# Nanobody variants against an IDEAL domain-containing protein from Jeotgalibacillus

Target sequence: MLLMIKMMKPFYTLQEGNDLKLVFAYQYFSVVKGTEVYQFIPVESNEIRINLKTKQIENLTDIFVFQRGTRIFRIPLFQLLQISDLIDHLKSITTFYIQEAKTLAEAESFNEEIFHLEIQNLQRLIDKALSDGDREMFMLLTDKLKAEEAAH

Starting nanobody, numbered sequentially along the chain: QVQLVESGGGLVQAGDSLRVSCAGSGFFSEADFLGWFRQAPGKEREFVASINLKGLAVYADSVRGRFTISRDNAESMMYLQMNSLKPEDTAVYYCAAQSLDDDDDYYYFEFNYWGQGTQVTVSS

Predicted complex (target, then binder):
Amino acid sequence: MLLMIKMMKPFYTLQEGNDLKLVFAYQYFSVVKGTEVYQFIPVESNEIRINLKTKQIENLTDIFVFQRGTRIFRIPLFQLLQISDLIDHLKSITTFYIQEAKTLAEAESFNEEIFHLEIQNLQRLIDKALSDGDREMFMLLTDKLKAEEAAH
Amino acid sequence: QVQLVESGGGLVQAGDSLRVSCAGSGFFSEADFLGWFRQAPGKEREFVASINLKGLAVYADSVRGRFTISRDNAESMMYLQMNSLKPEDTAVYYCAAQSLDDDDDYYYFEFNYWGQGTQVTVSS
Repeated sequence: MLLMIKMMKPFYTLQEGNDLKLVFAYQYFSVVKGTEVYQFIPVESNEIRINLKTKQIENLTDIFVFQRGTRIFRIPLFQLLQISDLIDHLKSITTFYIQEAKTLAEAESFNEEIFHLEIQNLQRLIDKALSDGDREMFMLLTDKLKAEEAAH
Repeated sequence: QVQLVESGGGLVQAGDSLRVSCAGSGFFSEADFLGWFRQAPGKEREFVASINLKGLAVYADSVRGRFTISRDNAESMMYLQMNSLKPEDTAVYYCAAQSLDDDDDYYYFEFNYWGQGTQVTVSS
């Protein structure tokens, strides 16, 4: 048996860090078996959960239901992956989110790097003030270092 | 119309490899889906791997990269090669099969043929 995804557009998406949830409604999710079109109905599962870091689907055993008139088609997600082009559609949908997650992680790492460089520079200036015997500068800089560490 | 018999279970140490087999009769060689499931004591039976008639395999996250499912339709056999075994892989492993009837699209979804299981024990 072969199924083709006719339409697959998430009705709603929710992203929390690396966890992506694709939520589907019947208007934008359908499959074709032979010449017959079956519409998704959200009577059991209505979502696909993906870890964007591992690129793995987390709910492989959840049941998806499709209907055409009085005919009902119930299938676990892992079997839908085995008999349809679902994986190609998931790759297309998730490409944007995978790139965005990498960009946010890179920005957070850069902010931590800037903080460490600022602390290193303050420590260098404190050492210089001590070597120069500049008590006022030493006190000013140690107060600033304390404030920077507390604010982080 | 399909009978399934697992074999190849045993006691191994962590890090070892083990291959379990499933011999099938009847429609086994033409089954639309074959699968391996496992059940540890006190736990629900869980999905391990499945392979369709065309050879496309899907794995649970806990075994991907370590386990390989295969089928030999000419010999009516299915295999699970288990590498880098861990104590948490300890379970009874079940072979399962499902054939879809195109005229009965209303009721497909569950494996309807099951073997008796074979014990795999991984010591630390």

Every structure and binding outcome described here is a computational prediction, not a measurement.

## CDR2 and the CDR3 residues near target Arg74

What does Asn52Thr/Phe109Tyr do to the starting nanobody?

Result: Predicted affinity is lower. In CDR2, Thr52 still rests against target Gln82 but lacks Asn52's hydrogen bond to that residue's backbone. In CDR3, Tyr109 keeps the contacts with target Arg74 and Ile75, adds Phe73 and Ile83, and pairs backbones with Arg74, which also gains a salt bridge from binder Glu110. The lost hydrogen bond may outweigh these gains.

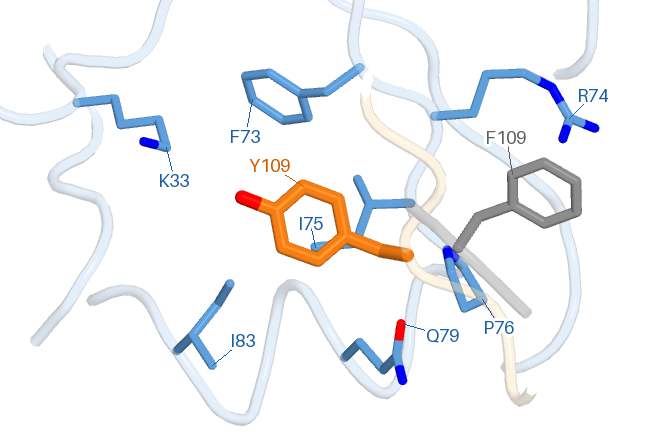
Phe109Tyr near target Phe73, Arg74, Ile75 and Ile83, with the old side chain gray, the new one orange and target residues blue. Only one of the repeated predictions is pictured each time, with dashes for its possible hydrogen bonds; the text goes by what most predictions agree on, which may be fewer bonds.

How does Asp105Asn/Tyr108Glu in CDR3 fare?

Result: The pair is predicted to be harmful. Position 105 only grazes the target with either side chain. Tyr108 lay against target Arg74, whereas Glu108 hardly reaches it despite their opposite charges. Binder Tyr106 also leaves target Ile72, so packing seems to be lost with little in return.

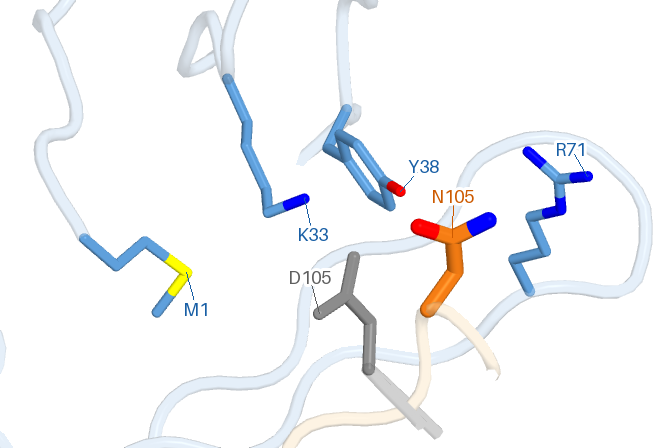
Asp105Asn with target Lys33 and Arg71.

What follows from Asn52His/Phe109Asp?

Result: This variant has lower predicted affinity. His52 touches target Gln82 and Ile83 but makes no hydrogen bond to the Gln82 backbone. Asp109 forms a salt bridge with target Arg74 and meets Ile63, while the Ile75 contact disappears and binder Tyr108 comes off Arg74. The charge pair apparently cannot cover these losses.

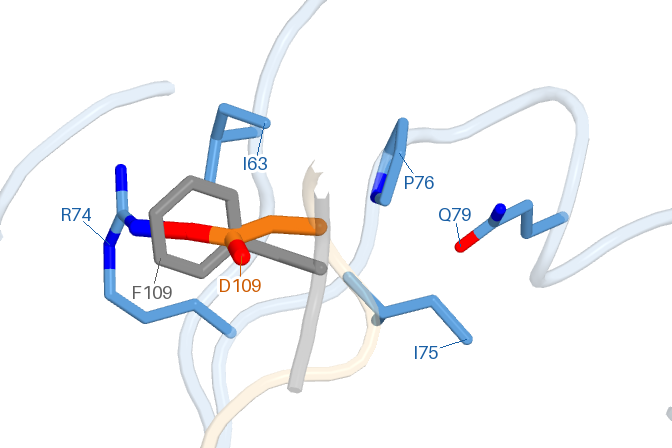
Phe109Asp near target Ile63, Arg74 and Ile75.

And Ser50Asn/Phe109Gly?

Result: Predicted affinity is much lower. The complex cannot be modelled reliably, so the new contacts are unknown. Ser50, in CDR2, sat against target Phe78 and hydrogen-bonded to Gln82 through both backbone and side chain. Asparagine may crowd that spot, while glycine removes the ring that lay on target Arg74 and Ile75.

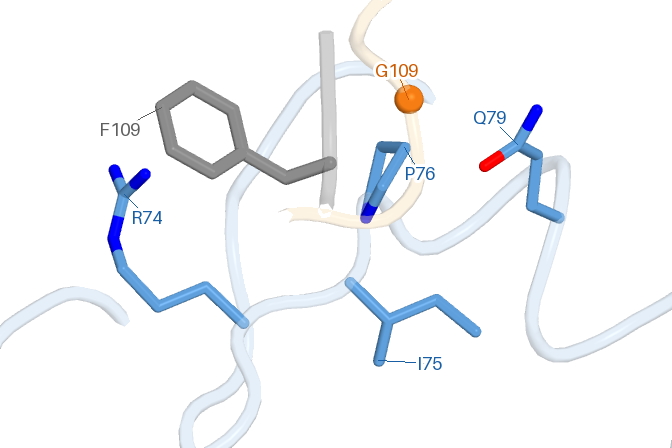
Phe109Gly with target Arg74, Ile75, Pro76 and Gln79.

What is the effect of Leu100Ile/Tyr108Asp in CDR3?

Result: The swaps are predicted to be helpful, and this becomes the working design. Ile100 touches target Met1 as leucine did. Asp108 stays against target Arg74 and adds a salt bridge. Binder Tyr106 now meets Arg74 too, and binder Asp102 reaches target Lys33 and Arg71, although framework Asp61 leaves target Gln56.

The salt bridge is a plausible contributor. Glu108 formed none in its variant, so side-chain length or the accompanying swap may matter as well as charge.

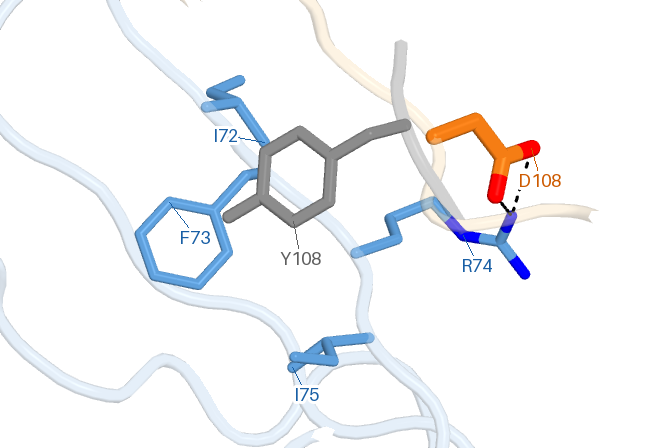
Tyr108Asp beside target Ile72, Phe73, Arg74 and Ile75.

## Around target Ile75, Phe78 and Gln82

How does the working design respond to Ser50Arg/Ala57Tyr in CDR2?

Result: The pair is predicted to be very harmful. No dependable binding arrangement emerges. Ser50 fitted against target Phe78 and Gln82, and Ala57 only brushed Gln82. Both replacements are far bulkier, so crowding against this target helix is a reasonable guess.

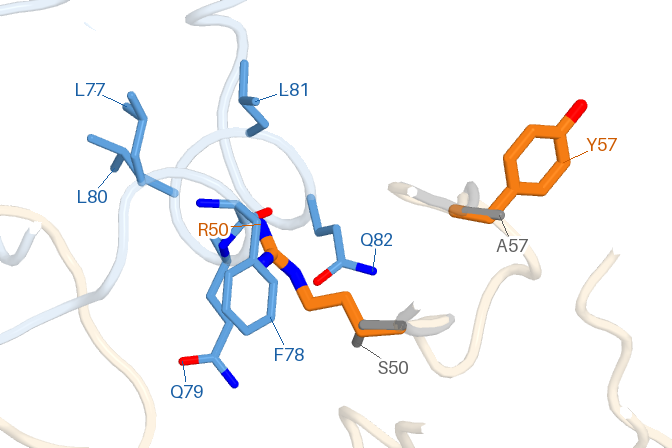
Ser50Arg/Ala57Tyr laid onto the earlier design's pose, near target Phe78, Leu81 and Gln82.

What happens with Phe109Ile/Phe111Met in CDR3?

Result: Predicted affinity is far lower. In the working design, Phe109 touches target Met1, Phe73, Arg74, Ile75 and Ile83 and pairs backbones with Arg74. Ile109 meets only target Ile63 and Pro76. Met111 gives up Phe111's contact with target Phe78 and merely skims Gln79. Binder Ile100 and Asp102 also lose target Met1 and Lys33, respectively. Greasy side chains seem unable to stand in for both flat rings.

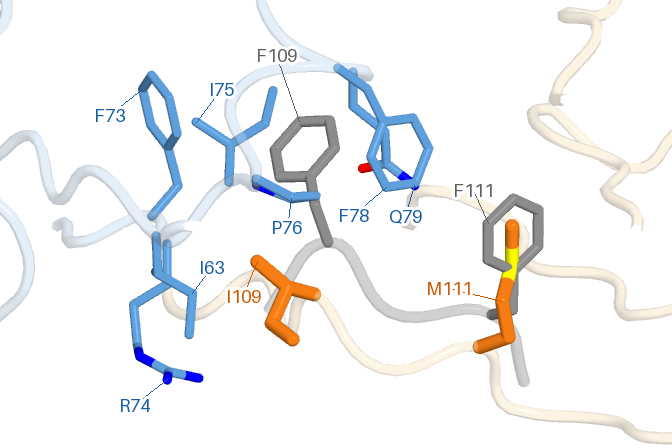
Phe109Ile/Phe111Met among target Ile63, Arg74, Ile75, Pro76 and Phe78.

Where does Ser50Thr/Phe109Leu lead?

Result: These swaps are predicted to be strongly harmful. The nanobody's placement is too uncertain to read contacts from. Threonine adds a methyl group where serine met target Phe78 and Gln82, and leucine lacks the ring that spanned target Phe73, Ile75 and Ile83. Either could be responsible.

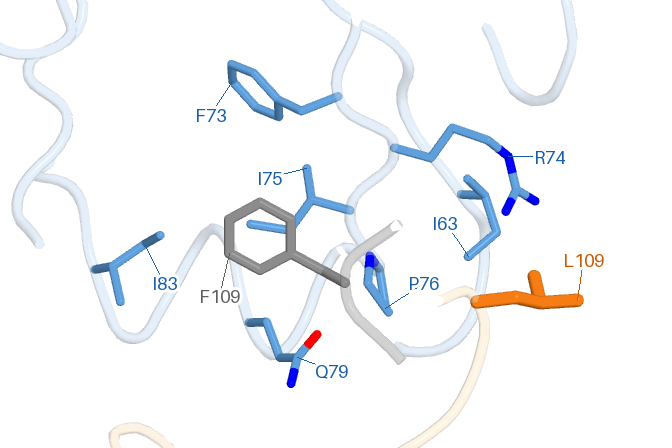
Phe109Leu laid onto the earlier design's pose, near target Phe73, Arg74, Ile75 and Ile83.

## The target's N-terminus, helix and Arg71–Arg74 strand

What does Lys54Arg/Ile100Ser change?

Result: The pair is predicted to be harmless, with about the same affinity, and is not carried forward. In CDR2, Arg54 reaches target Leu2, where lysine had no stable contact. In CDR3, Ser100 lets go of target Met1.

Binder Asp61, Phe109 and Glu110 gain contacts with target Gln56, Gln79 and Ile63, respectively. Binder Gln98 loses target Gln79, and Asp102 loses its Lys33 packing and Arg71 hydrogen bond. Gains and losses may simply balance.

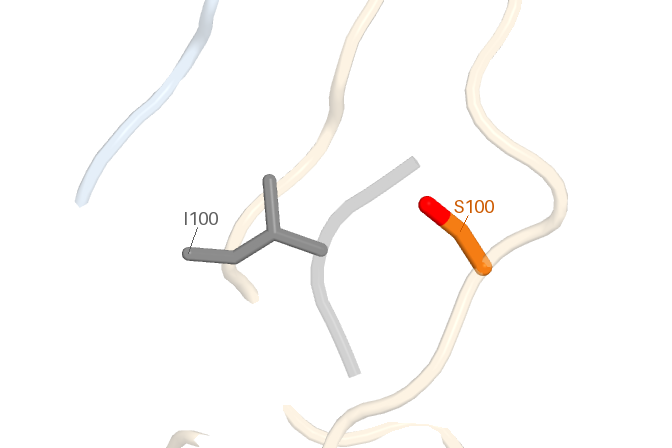
Ile100Ser with the old binder laid onto the new pose and no target residue close enough to draw.

How about Leu56Ile/Ser99Thr?

Result: Predicted affinity is higher, and both swaps enter the working design. In CDR2, Ile56 keeps leucine's packing and backbone hydrogen bond with target Gln82. Position 99 in CDR3 has no lasting target contact either way, and binder Asp102 loses its hydrogen bond to target Arg71. The contacts do not explain the gain. Both new side chains branch close to the backbone and might steady their loops.

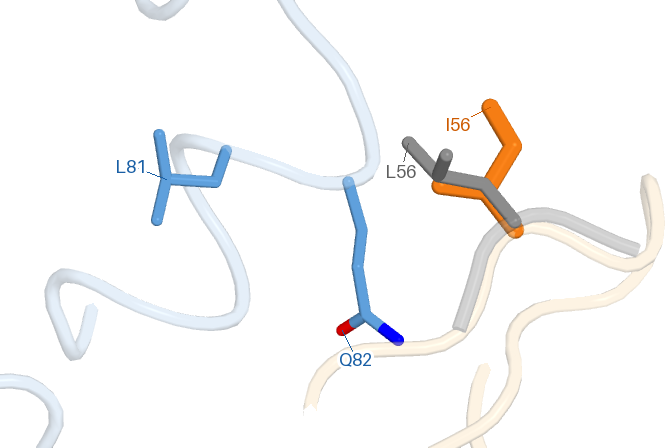
Leu56Ile beside target Leu81 and Gln82.

What comes of Asp105Tyr/Tyr107Gly in CDR3?

Result: The variant is predicted to be harmful. In the working design, Asp105 makes a salt bridge with target Arg71 and pairs backbones with Ile72, while Tyr107 pairs backbones with target Ile72 and Arg74. Tyr105 instead leans on target Lys33, and Gly107 barely reaches the strand. Removing the charge and adding a flexible glycine probably loosens this sheet-like pairing.

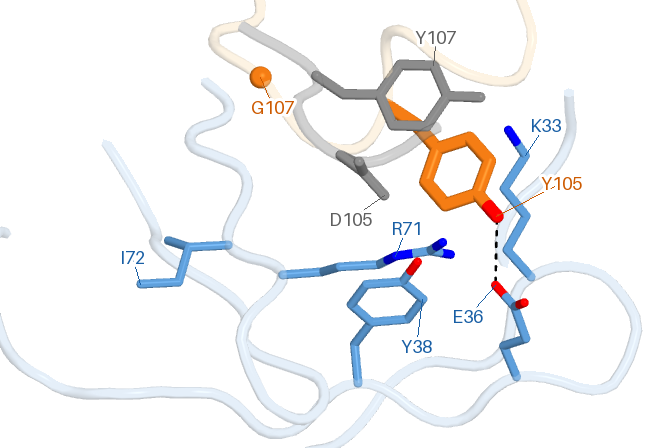
Asp105Tyr/Tyr107Gly near target Lys33, Arg71 and Ile72, with the old binder laid onto the new pose.

How does Leu34Ala/Tyr107Ile compare?

Result: Its predicted affinity is higher, making it the working design. Position 34, in CDR1, holds no steady target contact before or after. Ile107 retains the backbone bonds to target Ile72 and Arg74 and adds packing against Phe73. Isoleucine favors extended strands, which may suit this pairing, though Ala34 could contribute indirectly.

Binder Glu110 gains contact with target Ile63 and a salt bridge to Arg74. The backbone of binder Phe109 bonds to target Gln79, while binder Gln98 releases it.

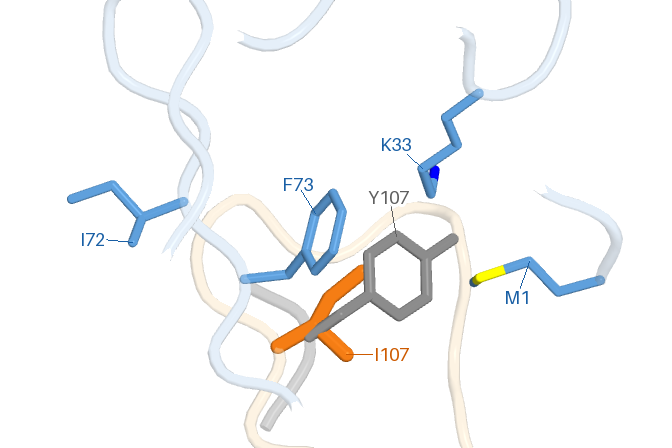
Tyr107Ile next to target Ile72 and Phe73.

## Where CDR2 and CDR3 meet the helix and strand

What does Ser50Thr/Phe109Leu do in this working design?

Result: Predicted affinity is again much lower. This time the contacts can be read. Thr50 keeps its packing on target Phe78 and its backbone bond to Gln82, but lacks serine's side-chain hydrogen bond. Leu109 preserves its backbone bonds and touches target Met1 and Ile75, yet no longer packs against Phe73, Arg74 or Ile83. Binder Val58 gains target Leu81, and Glu110 loses target Pro76. Even these conservative swaps appear to spoil a close fit.

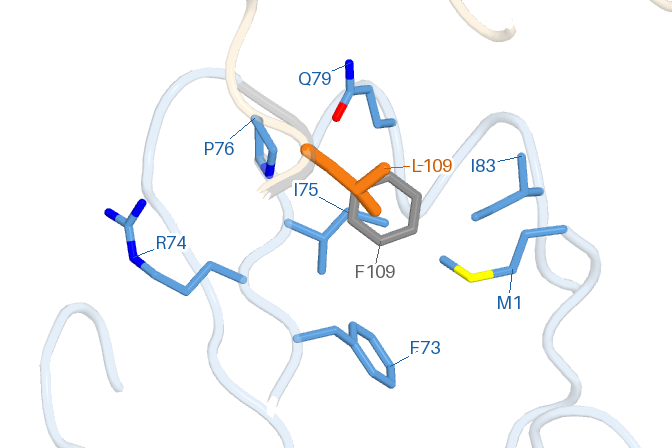
Phe109Leu among target Met1, Phe73, Arg74, Ile75 and Ile83.

What is the outcome of Ile56Lys/Ile107Tyr?

Result: The combination is predicted to be very harmful. Lys56 keeps the contacts with target Gln82 and adds a hydrogen bond to the Leu81 backbone. Tyr107 retains the strand pairing but loses target Phe73.

Binder Glu110 loses target Ile63 and its Arg74 salt bridge, and target Gln79 switches from binder Phe109 back to Gln98. Binder Asp102 gains packing on target Lys33. This largely undoes the contact changes that came with Ile107, suggesting that it helps arrange CDR3, although Lys56 may share the cost.

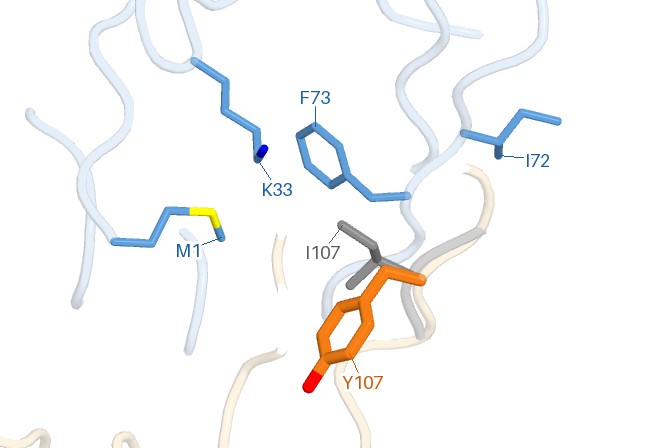
Ile107Tyr with target Ile72 and Phe73.

What about Asn52Gly/Phe111Met?

Result: Predicted affinity is far lower. Gly52 scarcely touches target Gln82, to whose backbone asparagine was hydrogen-bonded. Met111 again abandons target Phe78. Binder Gln98 and Phe109 add contacts with target Gln79, but Glu110 comes away from target Ile63 and Pro76. Weakening two holds on the same helix probably accounts for the drop.

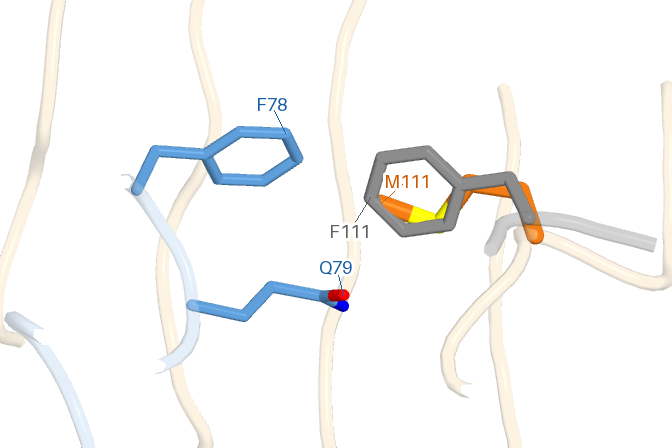
Phe111Met near target Phe78 and Gln79.

How does Ile100Asp/Asp108Asn in CDR3 turn out?

Result: The swaps are predicted to be harmful. Ile100 only brushed target Met1, and Asp100 has no steady contact. Asn108 replaces the salt bridge to target Arg74 with a hydrogen bond. Binder Asp102 loses target Met1 and Lys33, and Phe109 loses target Ile83. Since the Ser100 variant was tolerated, the missing charge at 108 is a likely cause, though a new charge at 100 could also disturb the loop.

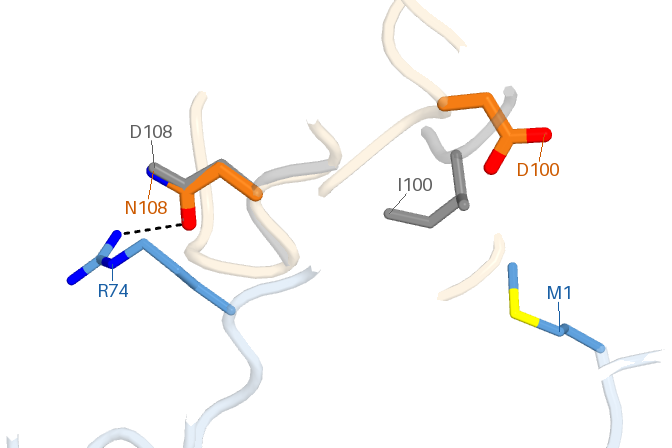
Ile100Asp/Asp108Asn with target Met1 and Arg74.

## The whole complex

The best design carries Leu34Ala/Leu56Ile/Ser99Thr/Leu100Ile/Tyr107Ile/Tyr108Asp. Its predicted affinity is much higher than the starting nanobody's, and its interface is modelled with confidence.

Final sequence: QVQLVESGGGLVQAGDSLRVSCAGSGFFSEADFAGWFRQAPGKEREFVASINLKGIAVYADSVRGRFTISRDNAESMMYLQMNSLKPEDTAVYYCAAQTIDDDDDYIDFEFNYWGQGTQVTVSS

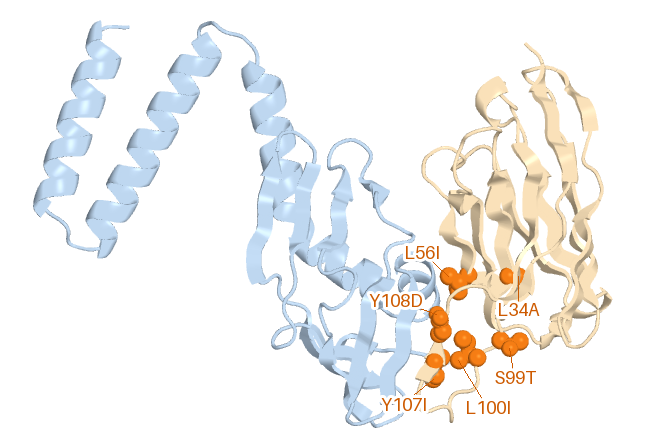
The final complex, with the target pale blue, the binder pale orange and side chains that differ from the start as orange spheres.

## What this target wants from a binder

Along the target's Arg71–Ile75 strand, the predictions favor an extended, acidic CDR3. Binder positions 105, 107 and 109 pair backbones with the strand. Binder Asp105 meets the charge of target Arg71, and Asp108 and Glu110 meet that of Arg74. Isoleucine suits binder position 107, against target Phe73. Position 109 favors phenylalanine, which spans target Met1, Phe73, Arg74, Ile75 and Ile83.

At the target's Phe78–Ile83 helix, the predictions favor small, well-placed polar groups amid hydrophobic packing. Binder Ser50 and Asn52 hydrogen-bond to target Gln82, with Ile56 alongside, and binder Phe111 lies against target Phe78. Binder Phe33, Phe47 and Val58 also pack here, but were never swapped.

The predictions disfavor enlarging binder Ser50, replacing Asn52 or either phenylalanine at 109 and 111, removing the charge at 105 or 108, and placing glycine at 107. Because every variant combines two swaps, these preferences are inferences, best supported at positions 50, 52 and 109, where several different replacements all accompany lower predicted affinity.